Biochemist: The target is a PLAT domain-containing protein from Corallincola: MSVPITKVMLIVSTATEANADSDMFVELHIAGLSSAELPLAGTQGTSKVFEIPTSGELNLDQISPVDIELSVDGDAPSSFNAWLPGSCYVLGKGDSTDYQLLCAIPEWPSSIWFCADSNAHEDPPAFGGIVKLQMVLDAM

The starting minibinder is: SELLDLLRDLADRLRRDGKIDQDELIDTLKEVAERIDGGDDSRAIRRLMAWLLYNYTGYRSDQADRILRV

The predicted pose of the binder on its target:
Amino acid sequence: MSVPITKVMLIVSTATEANADSDMFVELHIAGLSSAELPLAGTQGTSKVFEIPTSGELNLDQISPVDIELSVDGDAPSSFNAWLPGSCYVLGKGDSTDYQLLCAIPEWPSSIWFCADSNAHEDPPAFGGIVKLQMVLDAM
Amino acid sequence: SELLDLLRDLADRLRRDGKIDQDELIDTLKEVAERIDGGDDSRAIRRLMAWLLYNYTGYRSDQADRILRV
């Protein structure tokens, strides 16, 4: 049954490791549709909940973790500003449905960091672009 | 901690009754997310949140099985 998604919930936390905290913005991408910039303001071990209204262009039965991506954005005055999530959950619902879990990453792997600078690299490796949640699941 | 107790109460009710109100679950998860402060129990809180989400939605995966074996 095709149920249009009208709301998405992103529950994301920041890991407790050193340097995991960030004041960047995160964007949620689902099947090529992007959210507004969502302020992390993430101290280690804290969480954020974002509720994101959607236009109904996507259906609940069309979405899997290969369709869900995160990216970060922020003006870093220094050469390296990084973020390591602790967990990430994406839920979706239609107007007349309960939330359904679209992707769950309860323990984000410490090998996948976000960074606003696409040239950031080793130890820890960081991604300056879009990160697909299926890739994160595969790395677990 | 107080946040763990909130989540444990929901978990106990879900185990006992086989269901809980989704609005109550979502509101509690939002409250926990807003109040979690990186203390010593933050990992346990996140794992129990995952347990609740998996058991409430019936979502099953290798990752969920690993978390739920605690």
């Amino acid at each position: 049954m095709s149920v249009p998604i009208t709301k998405v919930m992103l529950i994301v936390s920041t890991a407790t490791e050193a340097n995991a905290d960030s004041d960047m913005f995160v964007e949620l991408h689902i099947a090529g549709l992007s959210s507004a910039e969502l302020p992390l303001a993430g101290t280690q071990g804290t969480s954020k909940v974002f509720e994101i209204p959607t236009s109904g262009e996507l259906n609940l039965d069309q979405i899997s973790p290969v369709d869900i991506e995160l990216s970060v954005d922020g003006d870093a005055p220094s050469s390296f500003n990084a973020w390591l999530p602790g967990s990430c959950y994406v839920l979706g619902k239609g107007d007349s449905t309960d939330y359904q879990l679209l992707c769950a990453i309860p323990e984000w792997p410490s090998s996948i960091w976000f960074c606003a600078d696409s040239n950031a690299h080793e130890d820890p490796p960081a991604f300056g672009g879009i990160v697909k949640l299926q890739m994160v699941l595969d790395a677990m | 901690s107080e946040l763990l107790d909130l989540l444990r109460d929901l978990a106990d009710r879900l185990r006992r009754d086989g269901k809980i109100d989704q609005d109550e679950l979502i509101d509690t998860l939002k409250e926990v997310a807003e109040r979690i402060d990186g203390g010593d129990d933050s990992r346990a809180i996140r794992r129990l949140m995952a347990w609740l989400l998996y058991n409430y939605t019936g979502y099953r995966s290798d990752q969920a099985d690993r978390i739920l074996r605690v």

Structural biologist: All structures here are computed, and each substitution's effect is inferred from those predictions rather than measured.

Biochemist: What does leucine in place of the binder's Ile67 do? That helix 4 residue rests against target Pro106.

Structural biologist: Predicted binding is about the same, so the starting design remains the parent, the one we build on. Leucine only grazes Pro106, but binder Leu53 gains contact with target Leu101, which may compensate.

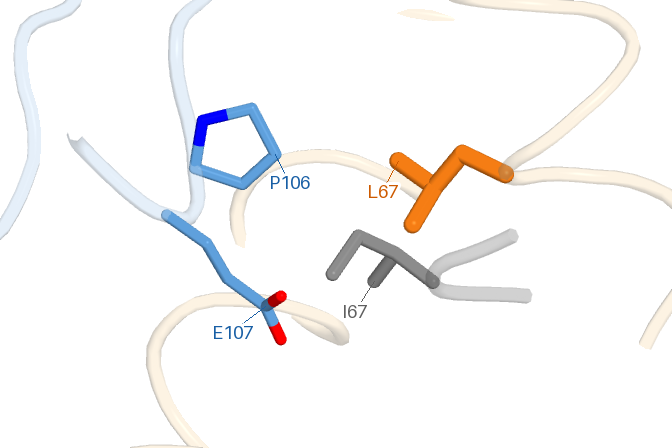
Leucine (orange) in place of Ile67 (gray), with target Pro106 and Glu107 (blue). These views use one predicted model apiece and draw its polar contacts as dashes; the discussion ignores those that don't recur across predictions.

Biochemist: Next come alanine in place of Gln22, aspartate in place of Gly38, tyrosine in place of Arg43 and methionine in place of Ala50. Gln22 hydrogen-bonds to target Tyr99's backbone, Gly38 skims target Gly45, Arg43 pairs with target Glu107, and Ala50 meets target Tyr89.

Structural biologist: This candidate is a much poorer predicted binder, with no reliable placement on the target. Lost polar contacts or crowding at position 50 could be responsible.

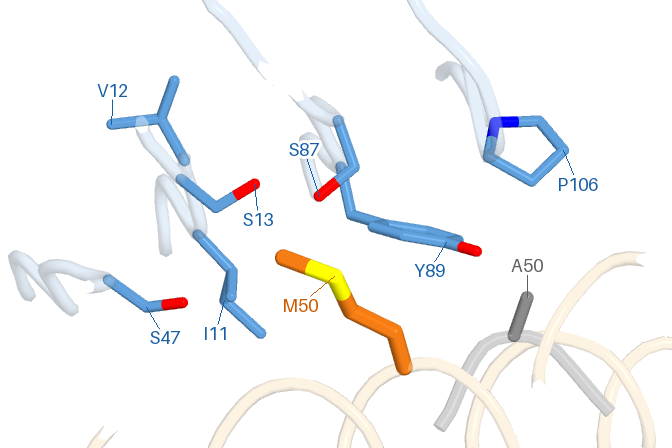
Methionine in place of Ala50, with target residues including Ile11, Tyr89 and Pro106.

Biochemist: And histidine in place of Ala33, lysine in place of Ser42, tyrosine in place of Ala50 and tryptophan in place of Tyr54? The first two touch the target lightly, while Ala50 meets its Tyr89, and Tyr54 its Leu101, Ala104 and Pro106.

Structural biologist: Together they are expected to hurt badly, and the binding geometry becomes uncertain. Every side chain grows, so I suspect overcrowding.

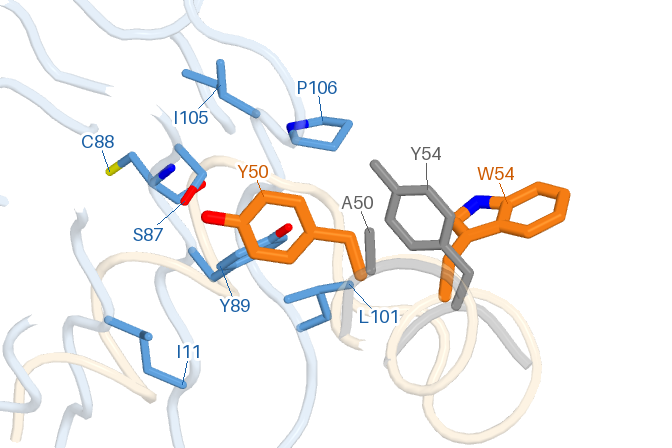
Tryptophan in place of Tyr54 and tyrosine in place of Ala50, overlaid on the parent's pose near target Tyr89, Leu101 and Pro106.

Biochemist: What about tyrosine in place of Lys30, glutamine in place of Ala50, glutamate in place of Tyr54 and tyrosine in place of Arg66? Lys30 lies against target Val49 and forms a salt bridge with target Glu51. Ala50 and Tyr54 cover that patch around target Tyr89 and Leu101, and Arg66 brushes target Met140.

Structural biologist: It is a poorer predicted binder, without a trustworthy pose. Putting polar groups on a hydrophobic patch may be the cost.

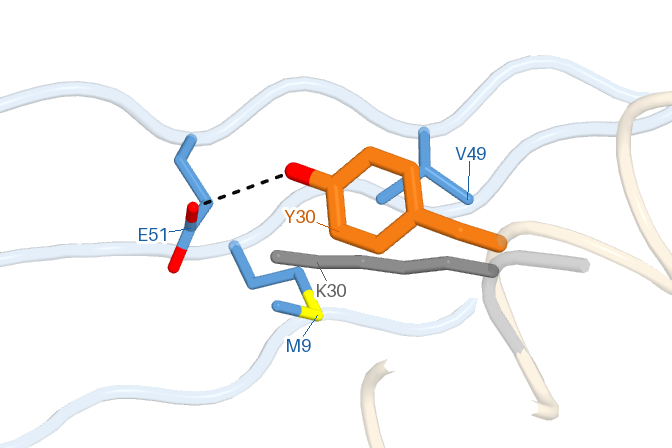
Tyrosine in place of Lys30, with target Met9, Val49 and Glu51.

Biochemist: Take valine in place of Arg66, with its faint contact to target Met140.

Structural biologist: The prediction hardly moves, and the parent stays. Valine finds no lasting partner and binder Gln63 leaves Met140, while binder Arg46 and Leu53 gain packing. Position 66 looks peripheral.

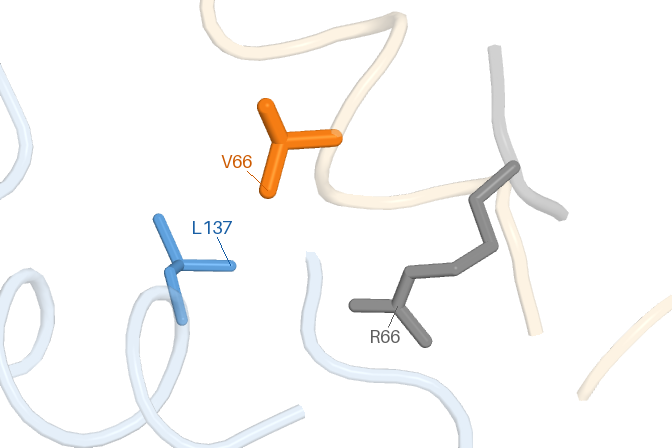
Valine in place of Arg66 near target Leu137, with the parent overlaid on the new pose.

Biochemist: How about tyrosine in place of Ile26, which contacts target Met9 and Tyr99, and lysine in place of Arg47, which pairs with target Glu107?

Structural biologist: They are expected to be neutral and are not kept. Lysine preserves the salt bridge. Tyrosine trades target Met9 for Leu91, and binder Gln22 loses its hydrogen bond, so the ring seems to fit without net benefit.

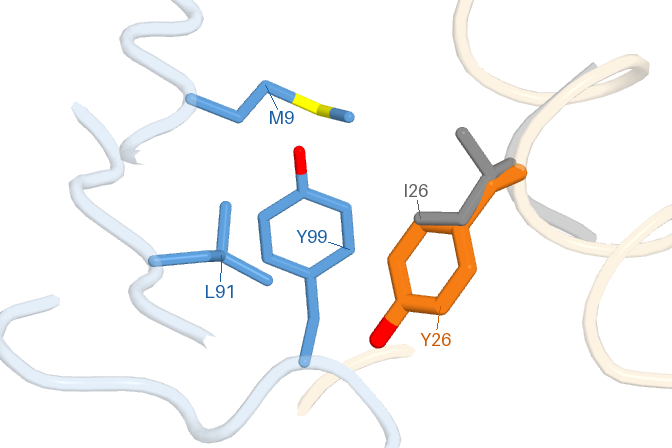
Tyrosine in place of Ile26, with target Met9, Leu91 and Tyr99.

Biochemist: And just leucine in place of Lys30, beside target Val49 and Glu51?

Structural biologist: That is expected to hurt. The binder no longer settles convincingly, perhaps because a purely hydrophobic side chain suits the neighboring carboxylate poorly.

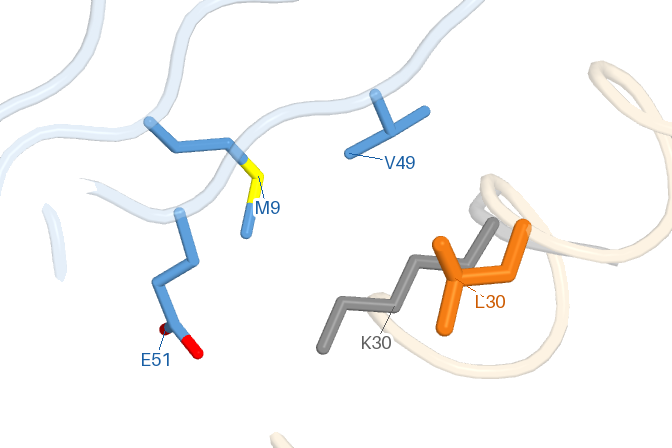
Leucine in place of Lys30, with target Met9, Val49 and Glu51.

Biochemist: Now proline in place of Leu3, aspartate in place of Glu34, proline in place of Ile36 and valine in place of Asp37. Leu3 and Glu34 lack consistent target contacts, Ile36 sits against target Thr46 and Ser47, and Asp37 skims target Gln44 and Thr46.

Structural biologist: This is a better predicted binder and becomes the parent. Pro36 only brushes target Thr43 and Thr46, Val37 grazes target Gly45, and binder Arg47 loses its salt bridge. The contacts don't explain the gain, though proline might stiffen the loop before helix 3.

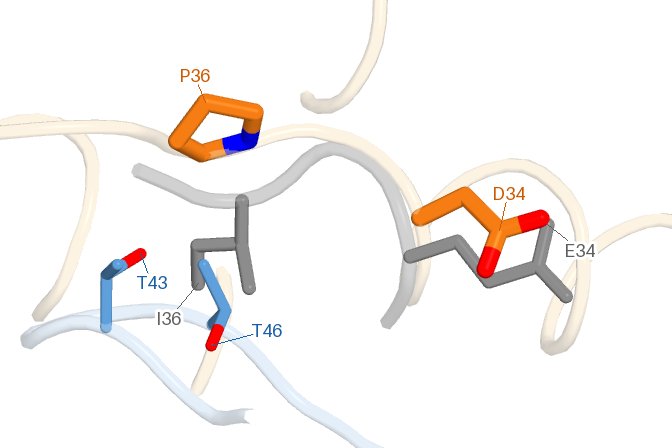
Proline in place of Ile36 and aspartate in place of Glu34 near target Thr43 and Thr46, with the earlier binder overlaid on the new pose.

Biochemist: What of arginine in place of Ala33, now against target Ser47, and isoleucine in place of Met49, which grazes target Ile11 and Ser47?

Structural biologist: The pair is expected to hurt greatly. Arginine hydrogen-bonds to target Val49's backbone, but the packing at position 33 goes, and isoleucine misses Ile11. The new bond may not repay the lost fit.

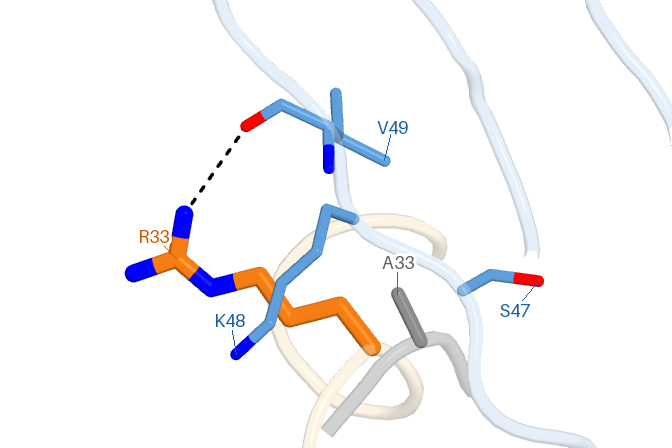
Arginine in place of Ala33, with target Ser47, Lys48 and Val49.

Biochemist: And leucine in place of Val37, which lightly touches target Gly45?

Structural biologist: That gives a poorer predicted binder. Leucine also brushes target Ser47, and helix 3 gains contacts with target Tyr89 and Pro106, but binder Leu53 loses target Ile11. The larger residue may nudge the helix out of position.

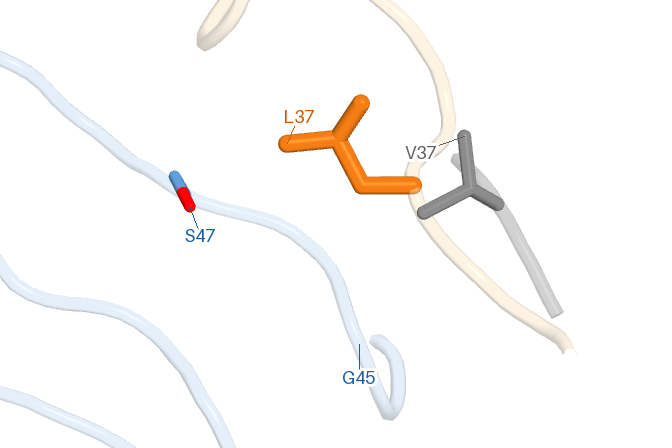
Leucine in place of Val37, with target Gly45 and Ser47.

Biochemist: What happens with glutamate in place of Lys30, the partner of target Val49 and Glu51?

Structural biologist: Predicted binding is essentially unchanged, and the parent keeps lysine. Glutamate still contacts Val49 despite the like charge nearby, and binder Thr57 gains target Gln100. The salt bridge appears dispensable; given the leucine result, polarity may matter more than the sign of the charge.

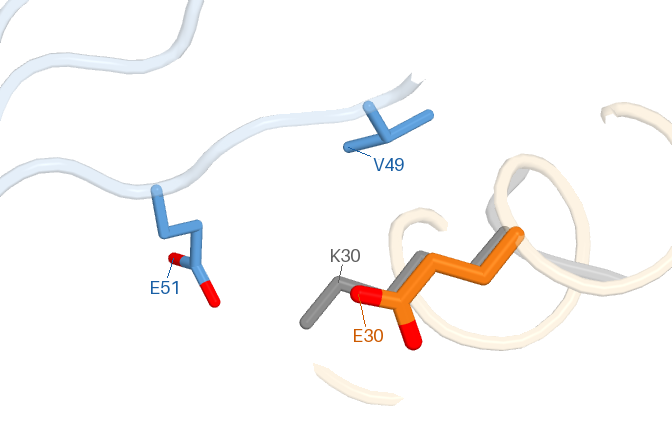
Glutamate in place of Lys30, with target Val49 and Glu51.

Biochemist: Consider alanine in place of Gly39 and aspartate in place of Ser61. Neither original residue has a regular target partner.

Structural biologist: This candidate is a much better predicted binder and is the new parent. Ala39 meets target Thr16, Asp61 grazes target Ala104, and binder Arg46 gains target Gly86, although binder Tyr54 leaves target Leu101. Alanine may steady helix 3 while adding packing, but either substitution could be responsible.

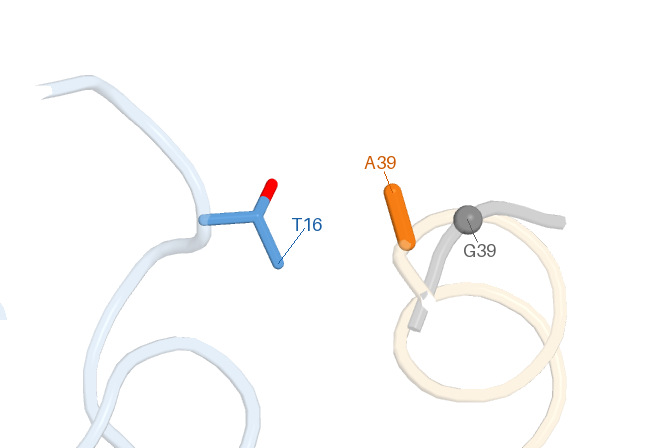
Alanine in place of Gly39, with target Thr16.

Biochemist: Then arginine in place of Leu29, glutamine in place of Lys30, arginine in place of Ala50 and methionine in place of Ile67? On the target, the first skims Ile11 and Val49, the second pairs with Glu51, the third brushes Tyr89 and Pro106, and the fourth rests on Pro106.

Structural biologist: They are expected to hurt severely, leaving no dependable arrangement. Bulky, charged arginines facing hydrophobic surface are plausible causes.

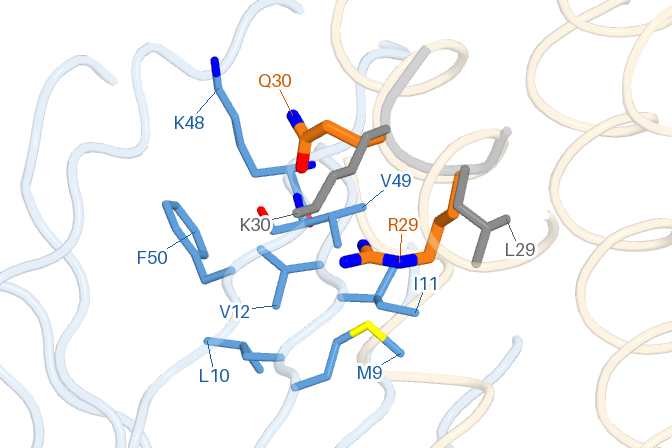
Glutamine in place of Lys30 and arginine in place of Leu29, overlaid on the parent's pose near target Met9, Ile11 and Val49.

Biochemist: How about leucine in place of Pro36, which grazes target Thr46, and phenylalanine in place of Tyr54, which contacts target Ala104?

Structural biologist: The result is a far poorer predicted binder. Leucine sits more firmly on Thr46, phenylalanine moves to target Leu101, and binder Tyr59 also loses Ala104. Either proline's rigidity or tyrosine's hydroxyl may matter.

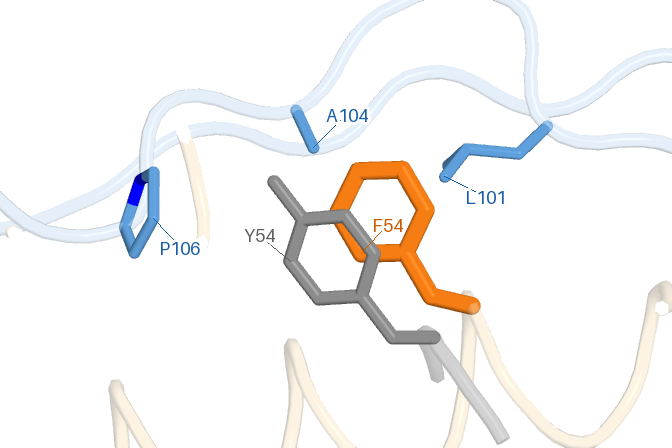
Phenylalanine in place of Tyr54, with target Leu101, Ala104 and Pro106.

Biochemist: And alanine in place of Ser42, which brushes target Thr16 and Gly45?

Structural biologist: That is expected to help, and it joins the parent. Alanine nestles against Gly45. A small, helix-favoring residue probably suits this spot, where the target has no side chain and allows a close approach.

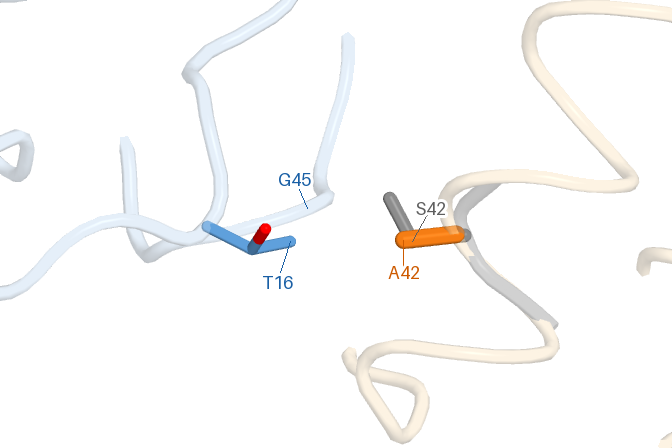
Alanine in place of Ser42, with target Thr16 and Gly45.

Biochemist: What about glutamate in place of both Asp34 and Gln63? Asp34 now shares a backbone hydrogen bond with target Ser47 and a salt bridge with target Lys48. Gln63 hydrogen-bonds to target Ala104's backbone and touches target Pro106.

Structural biologist: This is a much poorer predicted binder. The salt bridge survives and the backbone bond passes to binder Ala33, but Glu63 disengages. Glutamate cannot donate a hydrogen bond as glutamine does, which may contribute.

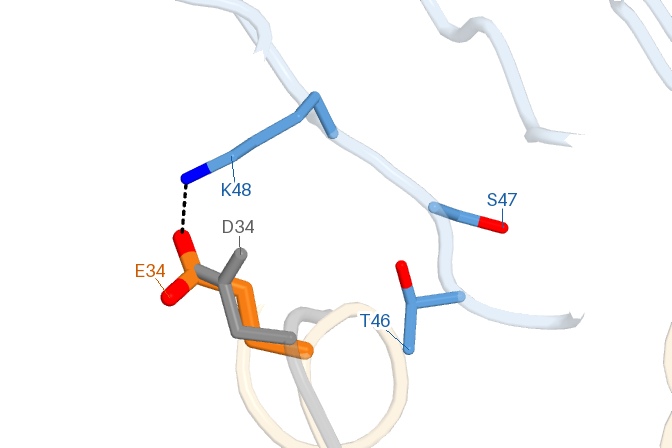
Glutamate in place of Asp34, with target Thr46, Ser47 and Lys48.

Biochemist: And tyrosine in place of Pro36, still just touching target Thr46?

Structural biologist: It is expected to hurt considerably. Tyrosine reaches target Thr43, while in distant helix 4, Gln63 loses its hydrogen bond and Ile67 leaves target Pro106. That suggests proline shapes the loop in a way that positions the whole binder.

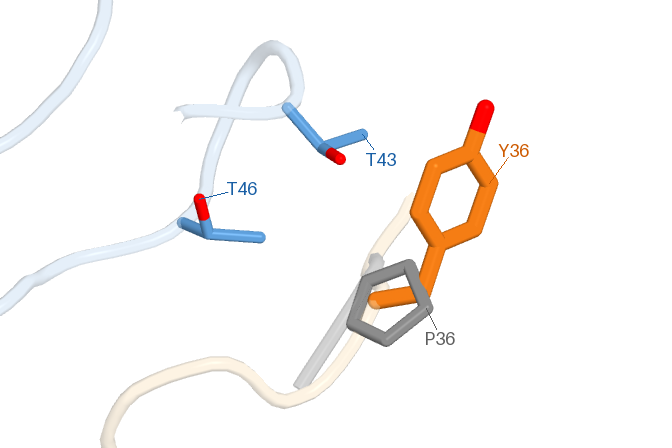
Tyrosine in place of Pro36, with target Thr43 and Thr46.

Biochemist: Take serine in place of Lys19, glutamate in place of Lys30, valine in place of Arg35 and proline in place of Gln63. Lys19 has no stable target contact, Lys30 meets target Val49 and Glu51, Arg35 skims target Thr46, and Gln63 holds target Ala104 and Pro106.

Structural biologist: The candidate is a poorer predicted binder. Glu30 faces Glu51 without the Val49 packing, and Pro63 loses touch with the target. Since glutamate was tolerated earlier, I suspect position 63, though nothing isolates it.

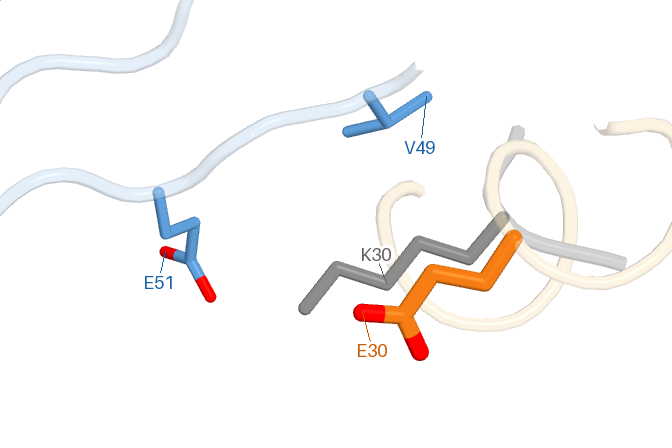
Glutamate in place of Lys30, with target Val49 and Glu51.

Biochemist: What about asparagine in place of Gln22, which engages target Asp98 and Tyr99, and phenylalanine in place of Asp61, which grazes target Ala104?

Structural biologist: They are expected to hurt a great deal. Asn22 keeps only faint contact, Phe61 finds no steady partner, and the binder shifts, losing packing at its Ala42, Leu53 and Tyr54. Asparagine may be too short for the hydrogen bond, though phenylalanine could also contribute.

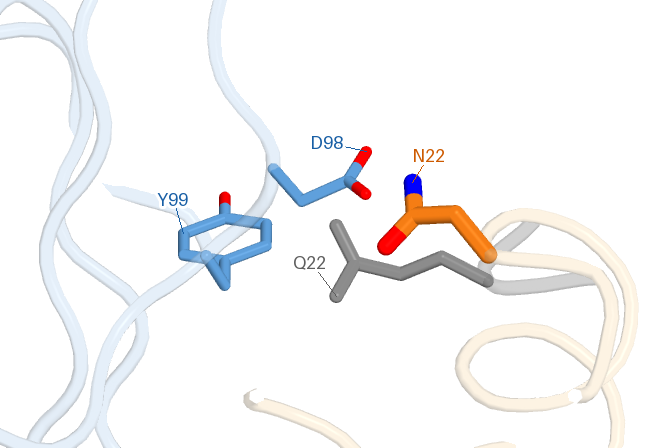
Asparagine in place of Gln22, with target Asp98 and Tyr99.

Biochemist: Which design comes out best?

Structural biologist: The parent carrying Pro3, Asp34, Pro36, Val37, Ala39, Ala42 and Asp61, a much better predicted binder than the start, with a confidently modelled interface: SEPLDLLRDLADRLRRDGKIDQDELIDTLKEVADRPVGADDARAIRRLMAWLLYNYTGYRDDQADRILRV

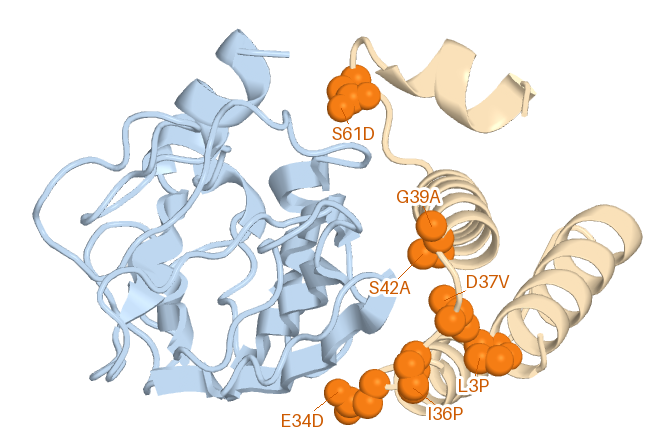
The final complex, with the target pale blue, the binder pale orange and substituted side chains as orange spheres.

Biochemist: So what does this target want from a binder?

Structural biologist: The predictions favor largely hydrophobic cover for its strands and nearby loops. Binder Ile26 meets target Met9 and Tyr99, binder Leu53 meets target Ile11 and Tyr89, and binder Tyr54, Thr57, Tyr59 and Ile67 cover the patch formed by target Leu101, Ala104 and Pro106.

Around that, they favor glutamines at binder positions 22 and 63 to reach the target's backbone, aspartate at 34 beside target Lys48, and a charged residue rather than leucine at 30. Alanines at 39 and 42 suit the close approach to target Thr16 and Gly45, with proline at 36 in the preceding loop.

They disfavor larger side chains at binder positions 36 and 37. Bulky or charged replacements at 29, 33, 50 and 54 also look worth avoiding, though that evidence comes only from combined substitutions.